Client: My target is a bacterial protein with an aromatic amino acid beta-eliminating lyase/threonine aldolase domain. Where does my minibinder sit on it?

Target, possibly only part of the protein: MLRKHGAEGLRNRLRRDLANAQWLKQQVDAEAHWERVAPVPLQTVCVRYHPPGMSTEQANQHMQNWVQRINESGKAYLTPAMLKQRWMVRVSIGSLLTEREDVTAVWELMKSEARR

Starting binder: SDEEPLEEIVEYLKELFEESYPDFVKAFFDEDDGVTEDNASDEDWDEAEEAWEQFEEDMDNYIEALREEFLNQ

This is the structural model for those sequences.
């Protein structure tokens, strides 16, 4: 049995990662001024922060600023994307973000930095 | 073989991702400007496909992480 018992471990990791992604999707969907910009079939949640009173260009620059602060801190890495002239970030679960508490901490960090 | 369970998981992930393609593409059309699957231009499709490819890269990176973990067990 070369590595067959590890397959259940991988399935459990997959179930955990997908559940955490669905949880984050629900948090984003419930939070004012945040938008989940794509379906979440796997482990990546794509989001944008656009509060009232900002133009698209202002929201893009604001996101670039707070996302850069998070990425430079080393606490997480949020993958930038530009889709339809709207700047957004892809939050991928299953590498640095493995447990619910990790995902929760990053979501709280995103909210606090985005309000600055 | 010892890699068969890993390859089954990878194939399942790829199927889940590929099955989401219509919903992904539609998410990137500008519904507020009236762009739908029925009237989308070649440029609208190209932008949606570019977005899809970015998510495909995310899936590929996740699969690579699973492979590394499996091989290190």

Consultant: Its two helices cover a helical patch including target L10, R13, L14 and D17, a loop from V37 to Q43, and strands bearing L83 and R90. The structures and binding effects are all computed, with none tested by experiment.

Client: Assess M to I at position 59 with F to E at position 70.

Consultant: Likely to lose affinity, so the start remains the running best. Isoleucine still meets target L42, but glutamate gives up phenylalanine's contacts with target G6 and L10. A charge may suit that nonpolar patch poorly, though either mutation could be responsible.

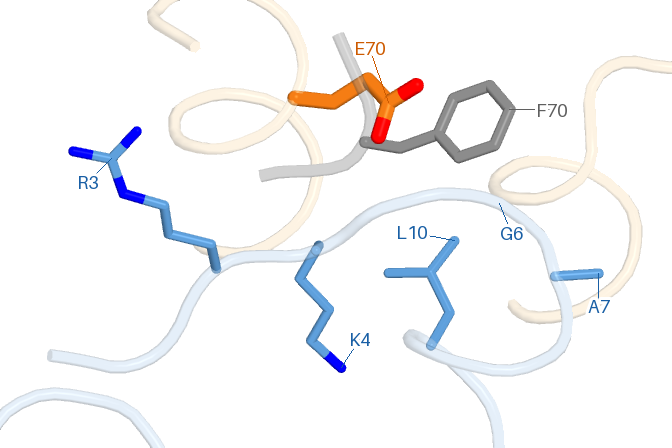
F to E at position 70 near target G6 and L10, with the old side chain gray, the new orange and target residues blue. Only one of the repeated predictions is pictured each time, with dashes for its possible hydrogen bonds; only those that persist from model to model count as bonds in the text.

Client: Does F to Y at position 24 with Q to A at position 54 weaken or strengthen the grip?

Consultant: It is predicted to strengthen it, and this mutant becomes the running best. Tyrosine stays against target A38 and P39 but leaves P41, while alanine loses glutamine's hydrogen bond to target R90. Binder F55 gains target P41 and L42 and loses C46. Repacking may help, but neither mutation can take the credit alone.

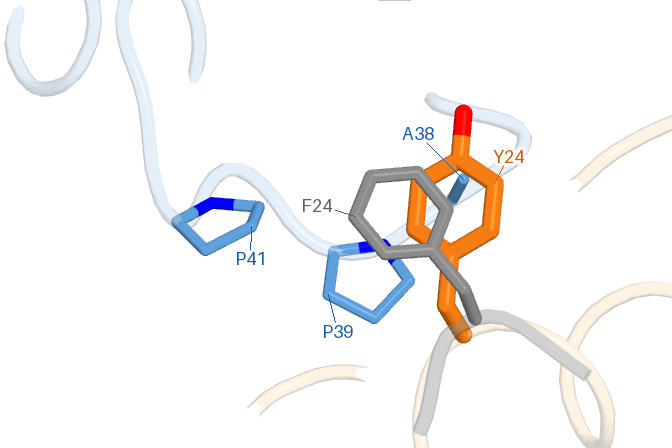
F to Y at position 24 beside target A38, P39 and P41.

Client: I'm thinking about Y to R at position 62. Worth it?

Consultant: Probably not; binding is predicted to fall sharply. Tyrosine lies against target L14, D17 and Q43 and hydrogen-bonds to D17. Arginine might seem a natural partner for aspartate, but the mutant cannot be placed reliably. The ring's fit presumably matters.

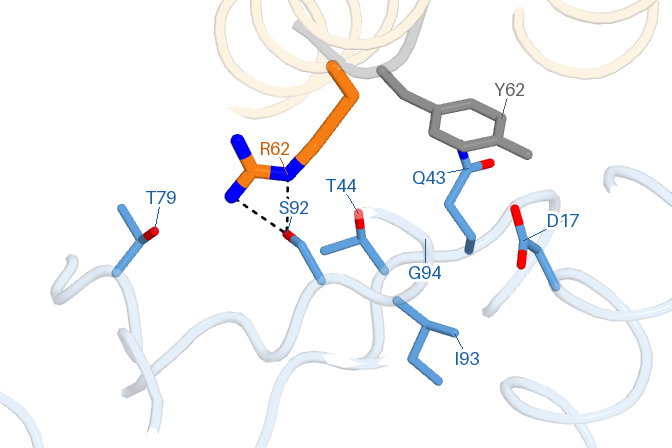
Y to R at position 62 with target D17, Q43 and G94.

Client: Is A to G at position 27 likely to gain or lose affinity?

Consultant: Likely to lose it. Alanine rests on target A38, whereas glycine only grazes P39, and neighboring binder F28 loses target V37 and M88. Glycine may also loosen the first helix.

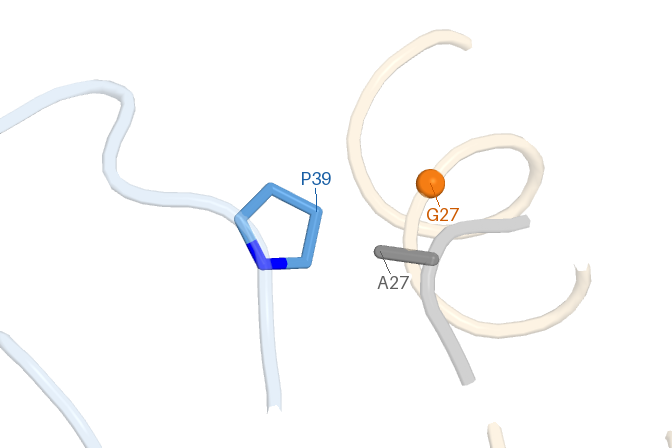
A to G at position 27 near target P39, with the old binder overlaid on the new pose.

Client: How does F to Y at position 29 with F to Y at position 55 affect the grip?

Consultant: It weakens greatly in the prediction. Position 29 brushes target K84 either way. At 55, tyrosine keeps target P41, trades L42 for T44 and hydrogen-bonds to the P39 backbone, while binder F28 loses target V37 and A38. Accommodating the hydroxyl may disturb packing, though the mutations' effects cannot be separated.

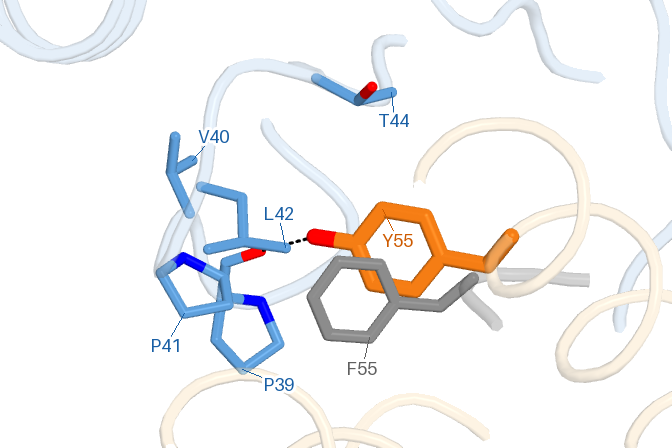
F to Y at position 55 among target P39, P41, L42 and T44.

Client: Is D to E at position 2 worth it?

Consultant: Not for binding; no change is expected. Neither acid makes lasting contact with the target from this loop.

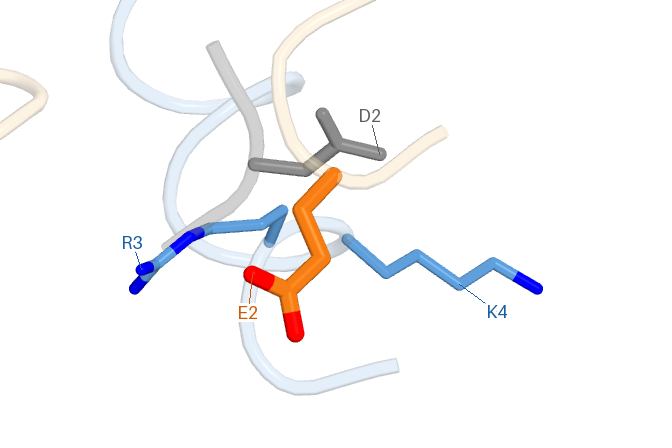
D to E at position 2 with target R3 and K4.

Client: Assess D to T at position 58.

Consultant: Likely to lose affinity. This second-helix aspartate touches target T44 and forms a salt bridge with R90. Threonine still touches R90 but loses the bridge and T44, suggesting that the negative charge matters.

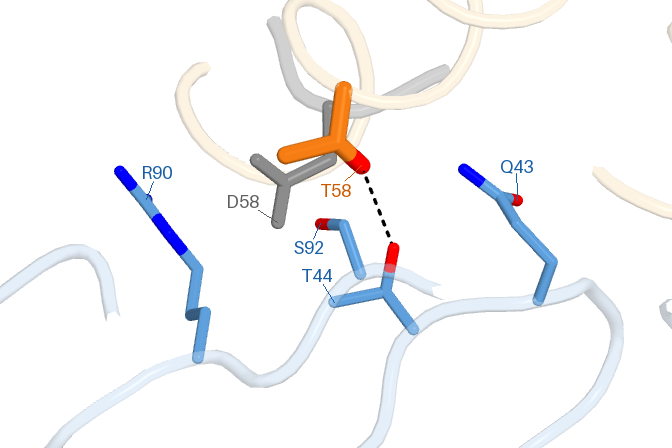
D to T at position 58 beside target T44 and R90.

Client: Does E to Q at position 50 weaken or strengthen the grip?

Consultant: Neither; the predicted grip is essentially unchanged. Both side chains only skim target L83 from the second helix, so this charge appears dispensable.

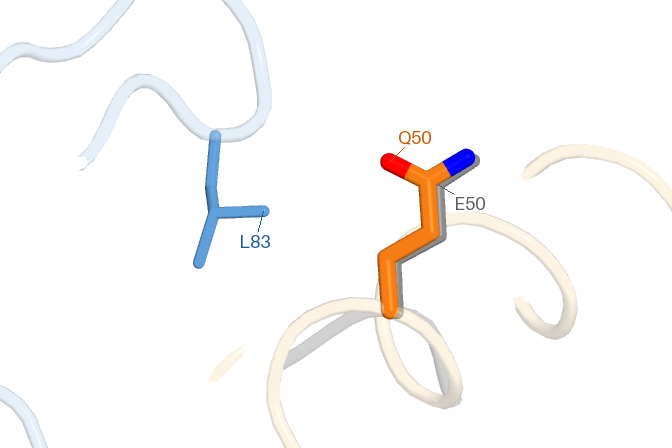
E to Q at position 50 near target L83.

Client: What about E to L at position 31? Worth it?

Consultant: Probably, yes. A gain in binding is predicted, making this the running best. Glutamate has no stable partner, whereas leucine reaches from the first helix to target L83, K84 and R86, with a backbone hydrogen bond to R86. Nonpolar contact with L83 and the long stems of the basic residues plausibly outweighs what binder A27 and F28 lose around target V37 and A38.

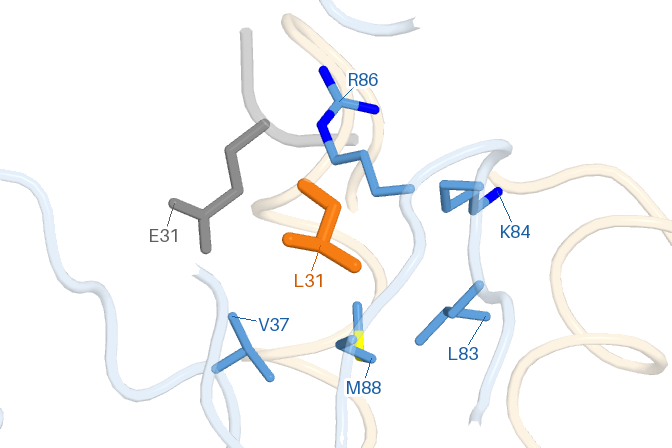
E to L at position 31 by target L83, K84 and R86, with the old binder overlaid on the new pose.

Client: Would Y to N at position 62 gain or lose affinity?

Consultant: It is likely to lose a great deal. Tyrosine's fit against target L14, D17 and Q43 gives way to an uncertain binding arrangement. Asparagine, like arginine, can hydrogen-bond, so that ability alone seems insufficient without the aromatic ring.

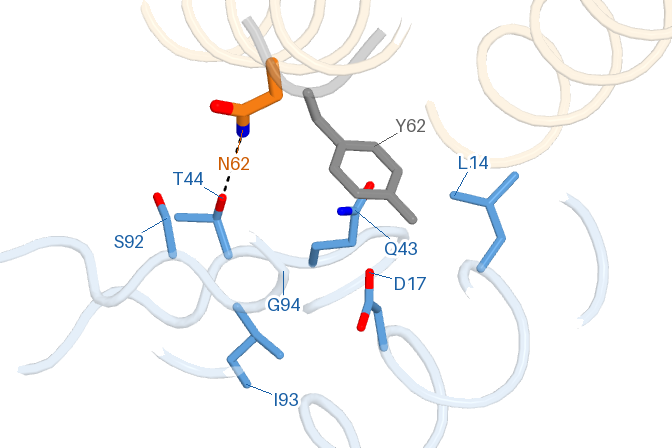
Y to N at position 62 with target L14, D17 and Q43.

Client: What happens to the grip with F to E at position 28 and Q to E at position 73?

Consultant: It is predicted to weaken severely. Position 28 leaves target L83 for K84, and binder D32 loses its salt bridge to target R86. The terminal position 73 merely shifts its faint contact from target H5 and G6 to L2. Losing the hydrophobic ring is the likelier cause, though it is not isolated.

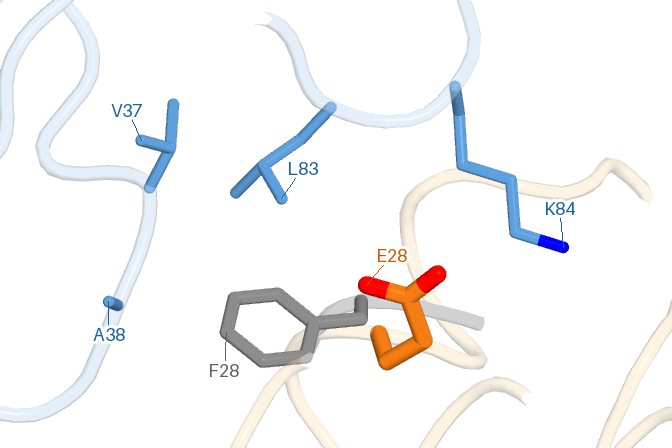
F to E at position 28 near target L83 and K84.

Client: Is M to L at position 59 worth making?

Consultant: Probably, yes. Binding is predicted to improve, and the running best now includes it. Both residues sit against target L42, while binder L31 gains target V37 and binder D58 gains target T44. Leucine's shape may seat the helix better. The earlier isoleucine branches differently and comes with another mutation, so it is no clean comparison.

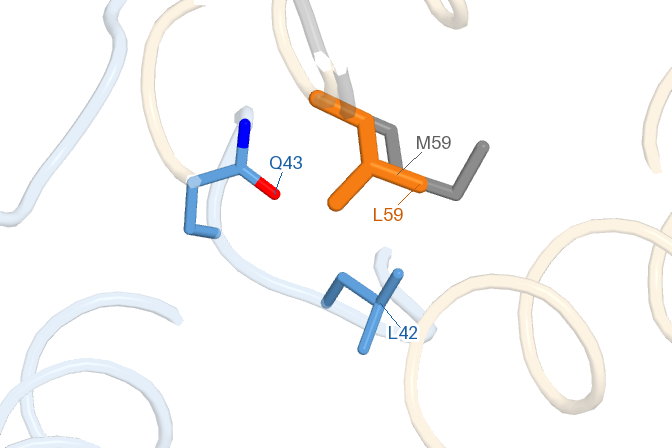
M to L at position 59 beside target L42 and Q43.

Client: Assess Y to L at position 12.

Consultant: Affinity probably holds. Neither residue consistently reaches the target from this spot on the first helix.

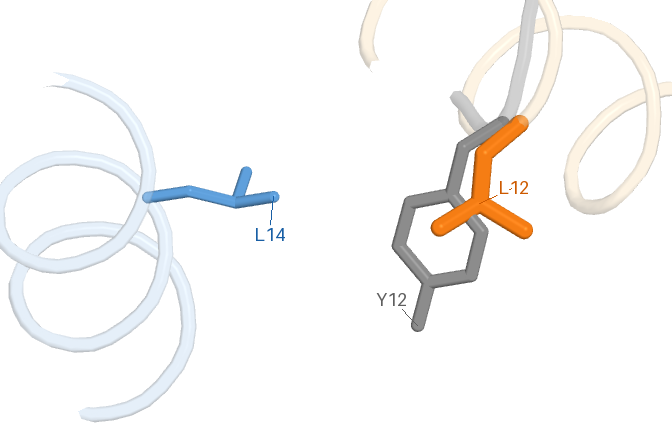
Y to L at position 12 with target L14.

Client: Does A to I at position 65 loosen or tighten the grip?

Consultant: The modelled grip loosens. Alanine sits at the fringe of target R13 and S95. Isoleucine presses against S95, while binder E47 loses target L83. Extra bulk may shift the second helix, but the contacts leave the cause unclear.

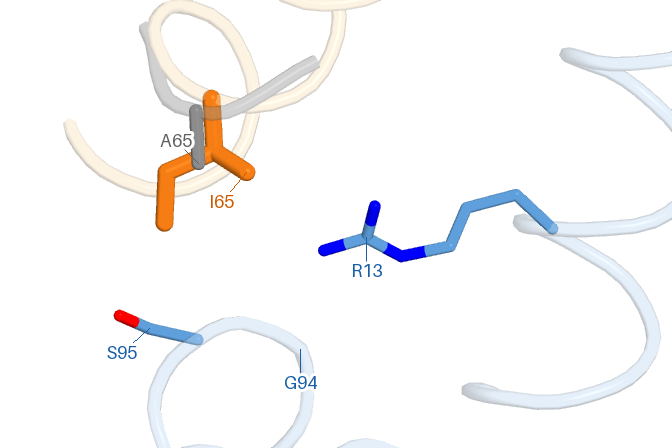
A to I at position 65 near target R13, G94 and S95.

Client: I'm considering E to S at position 69. Worth it?

Consultant: Not for binding; it is expected to stay about level. A hydrogen bond replaces the packing and salt bridge with target R13, so that bridge seems unnecessary.

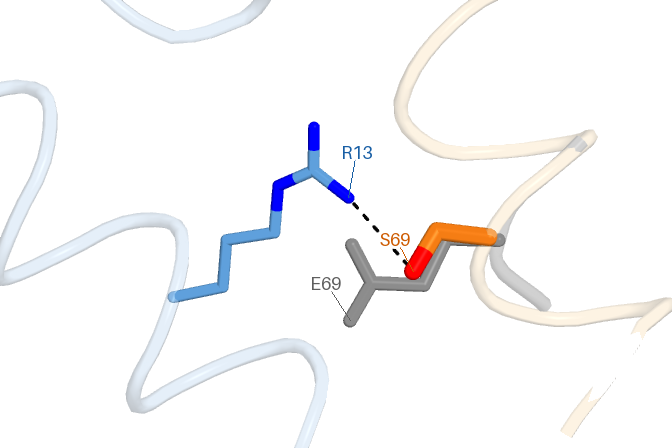
E to S at position 69 beside target R13.

Client: Assess A to Q at position 54 with L to M at position 59.

Consultant: Likely a large loss of affinity. Both restore starting residues. Methionine keeps target L42, but where alanine grazes target R90, glutamine hydrogen-bonds to the target's M82 backbone. Binder L16, S20 and D23 lose target L42, P41 and P39, respectively, suggesting a displaced first helix. Methionine is already less favored alone; glutamine's share is uncertain.

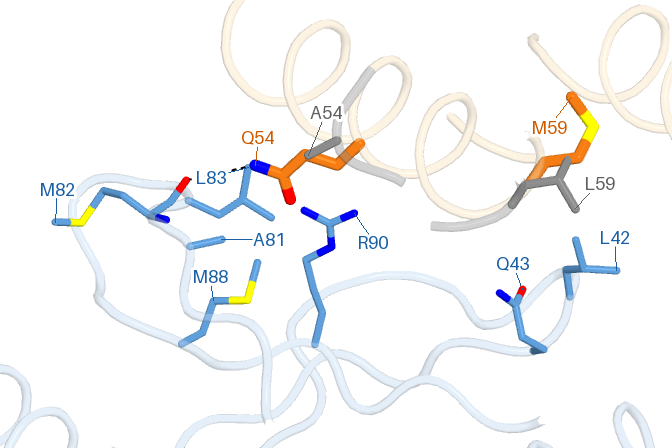
A to Q at position 54 and L to M at position 59 with target L42, M82 and R90.

Client: Does Q to H at position 73 weaken or strengthen the grip?

Consultant: Neither, by prediction. The binder's tip swaps glancing contact with target K4 and H5 for an equally light touch on R3.

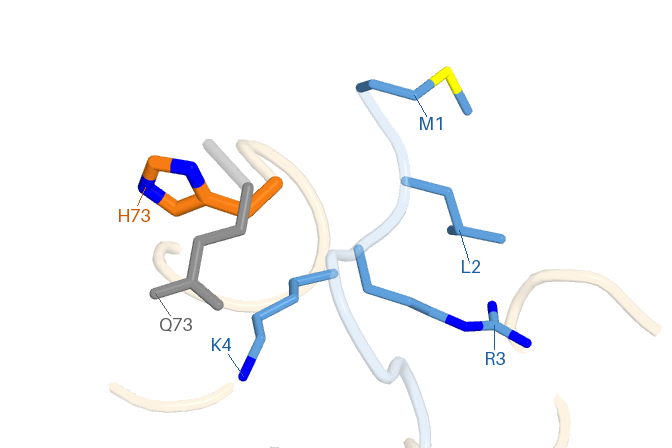
Q to H at position 73 near target R3 and K4.

Client: Would E to F at position 69 be worthwhile?

Consultant: Not for binding; no real change is expected. The ring lies against target G9, L10 and R13, but the R13 salt bridge goes, as do binder E47's contact with target L83 and its hydrogen bond to K84. Gains and losses may cancel, or, as serine suggests, the position is simply tolerant.

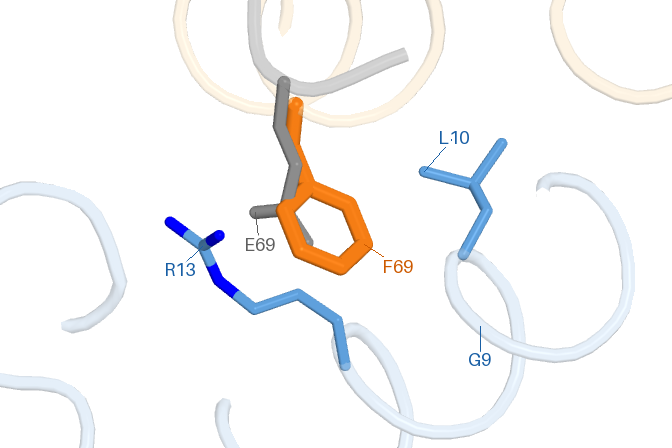
E to F at position 69 beside target G9, L10 and R13.

Client: Which design is best overall?

Consultant: The one carrying F to Y at position 24, E to L at position 31, Q to A at position 54 and M to L at position 59. It is predicted to bind far better than the start, with a confidently modelled interface.

Its sequence: SDEEPLEEIVEYLKELFEESYPDYVKAFFDLDDGVTEDNASDEDWDEAEEAWEAFEEDLDNYIEALREEFLNQ

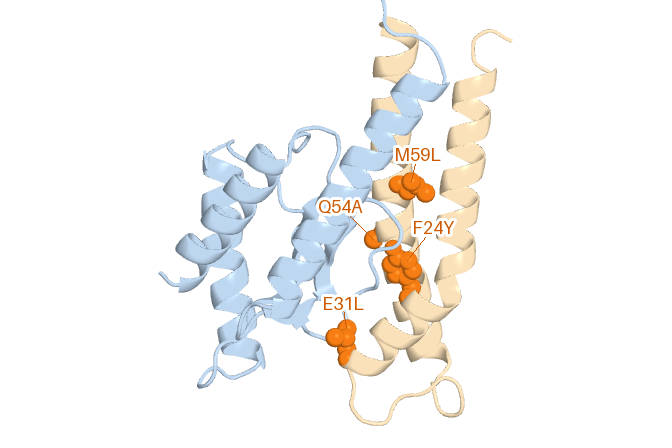
The final complex, with the target pale blue, the binder pale orange and side chains that differ from the start as orange spheres.

Client: So what does this target want from a binder?

Consultant: The predictions favor tyrosine at 62 against target L14 and D17, and aspartate at 58 paired with target R90. They favor leucine at 31 by target L83, leucine at 59 on target L42, and alanine at 27 and 65. Evidence from paired mutations, which is less certain, supports tyrosine at 24 with alanine at 54, and phenylalanine at 28, 55 and 70, facing target L83, A38 and L10, respectively.

They disfavor replacing the ring at 62 with arginine or asparagine, removing the charge at 58, glycine at 27, bulk at 65, and probably acids at 28 or 70. Positions 2, 12, 50, 69 and 73 tolerate the substitutions considered. Overall, the predictions favor well-fitted nonpolar side chains around a few specific polar contacts, and an added hydrogen bond is no guarantee of a gain.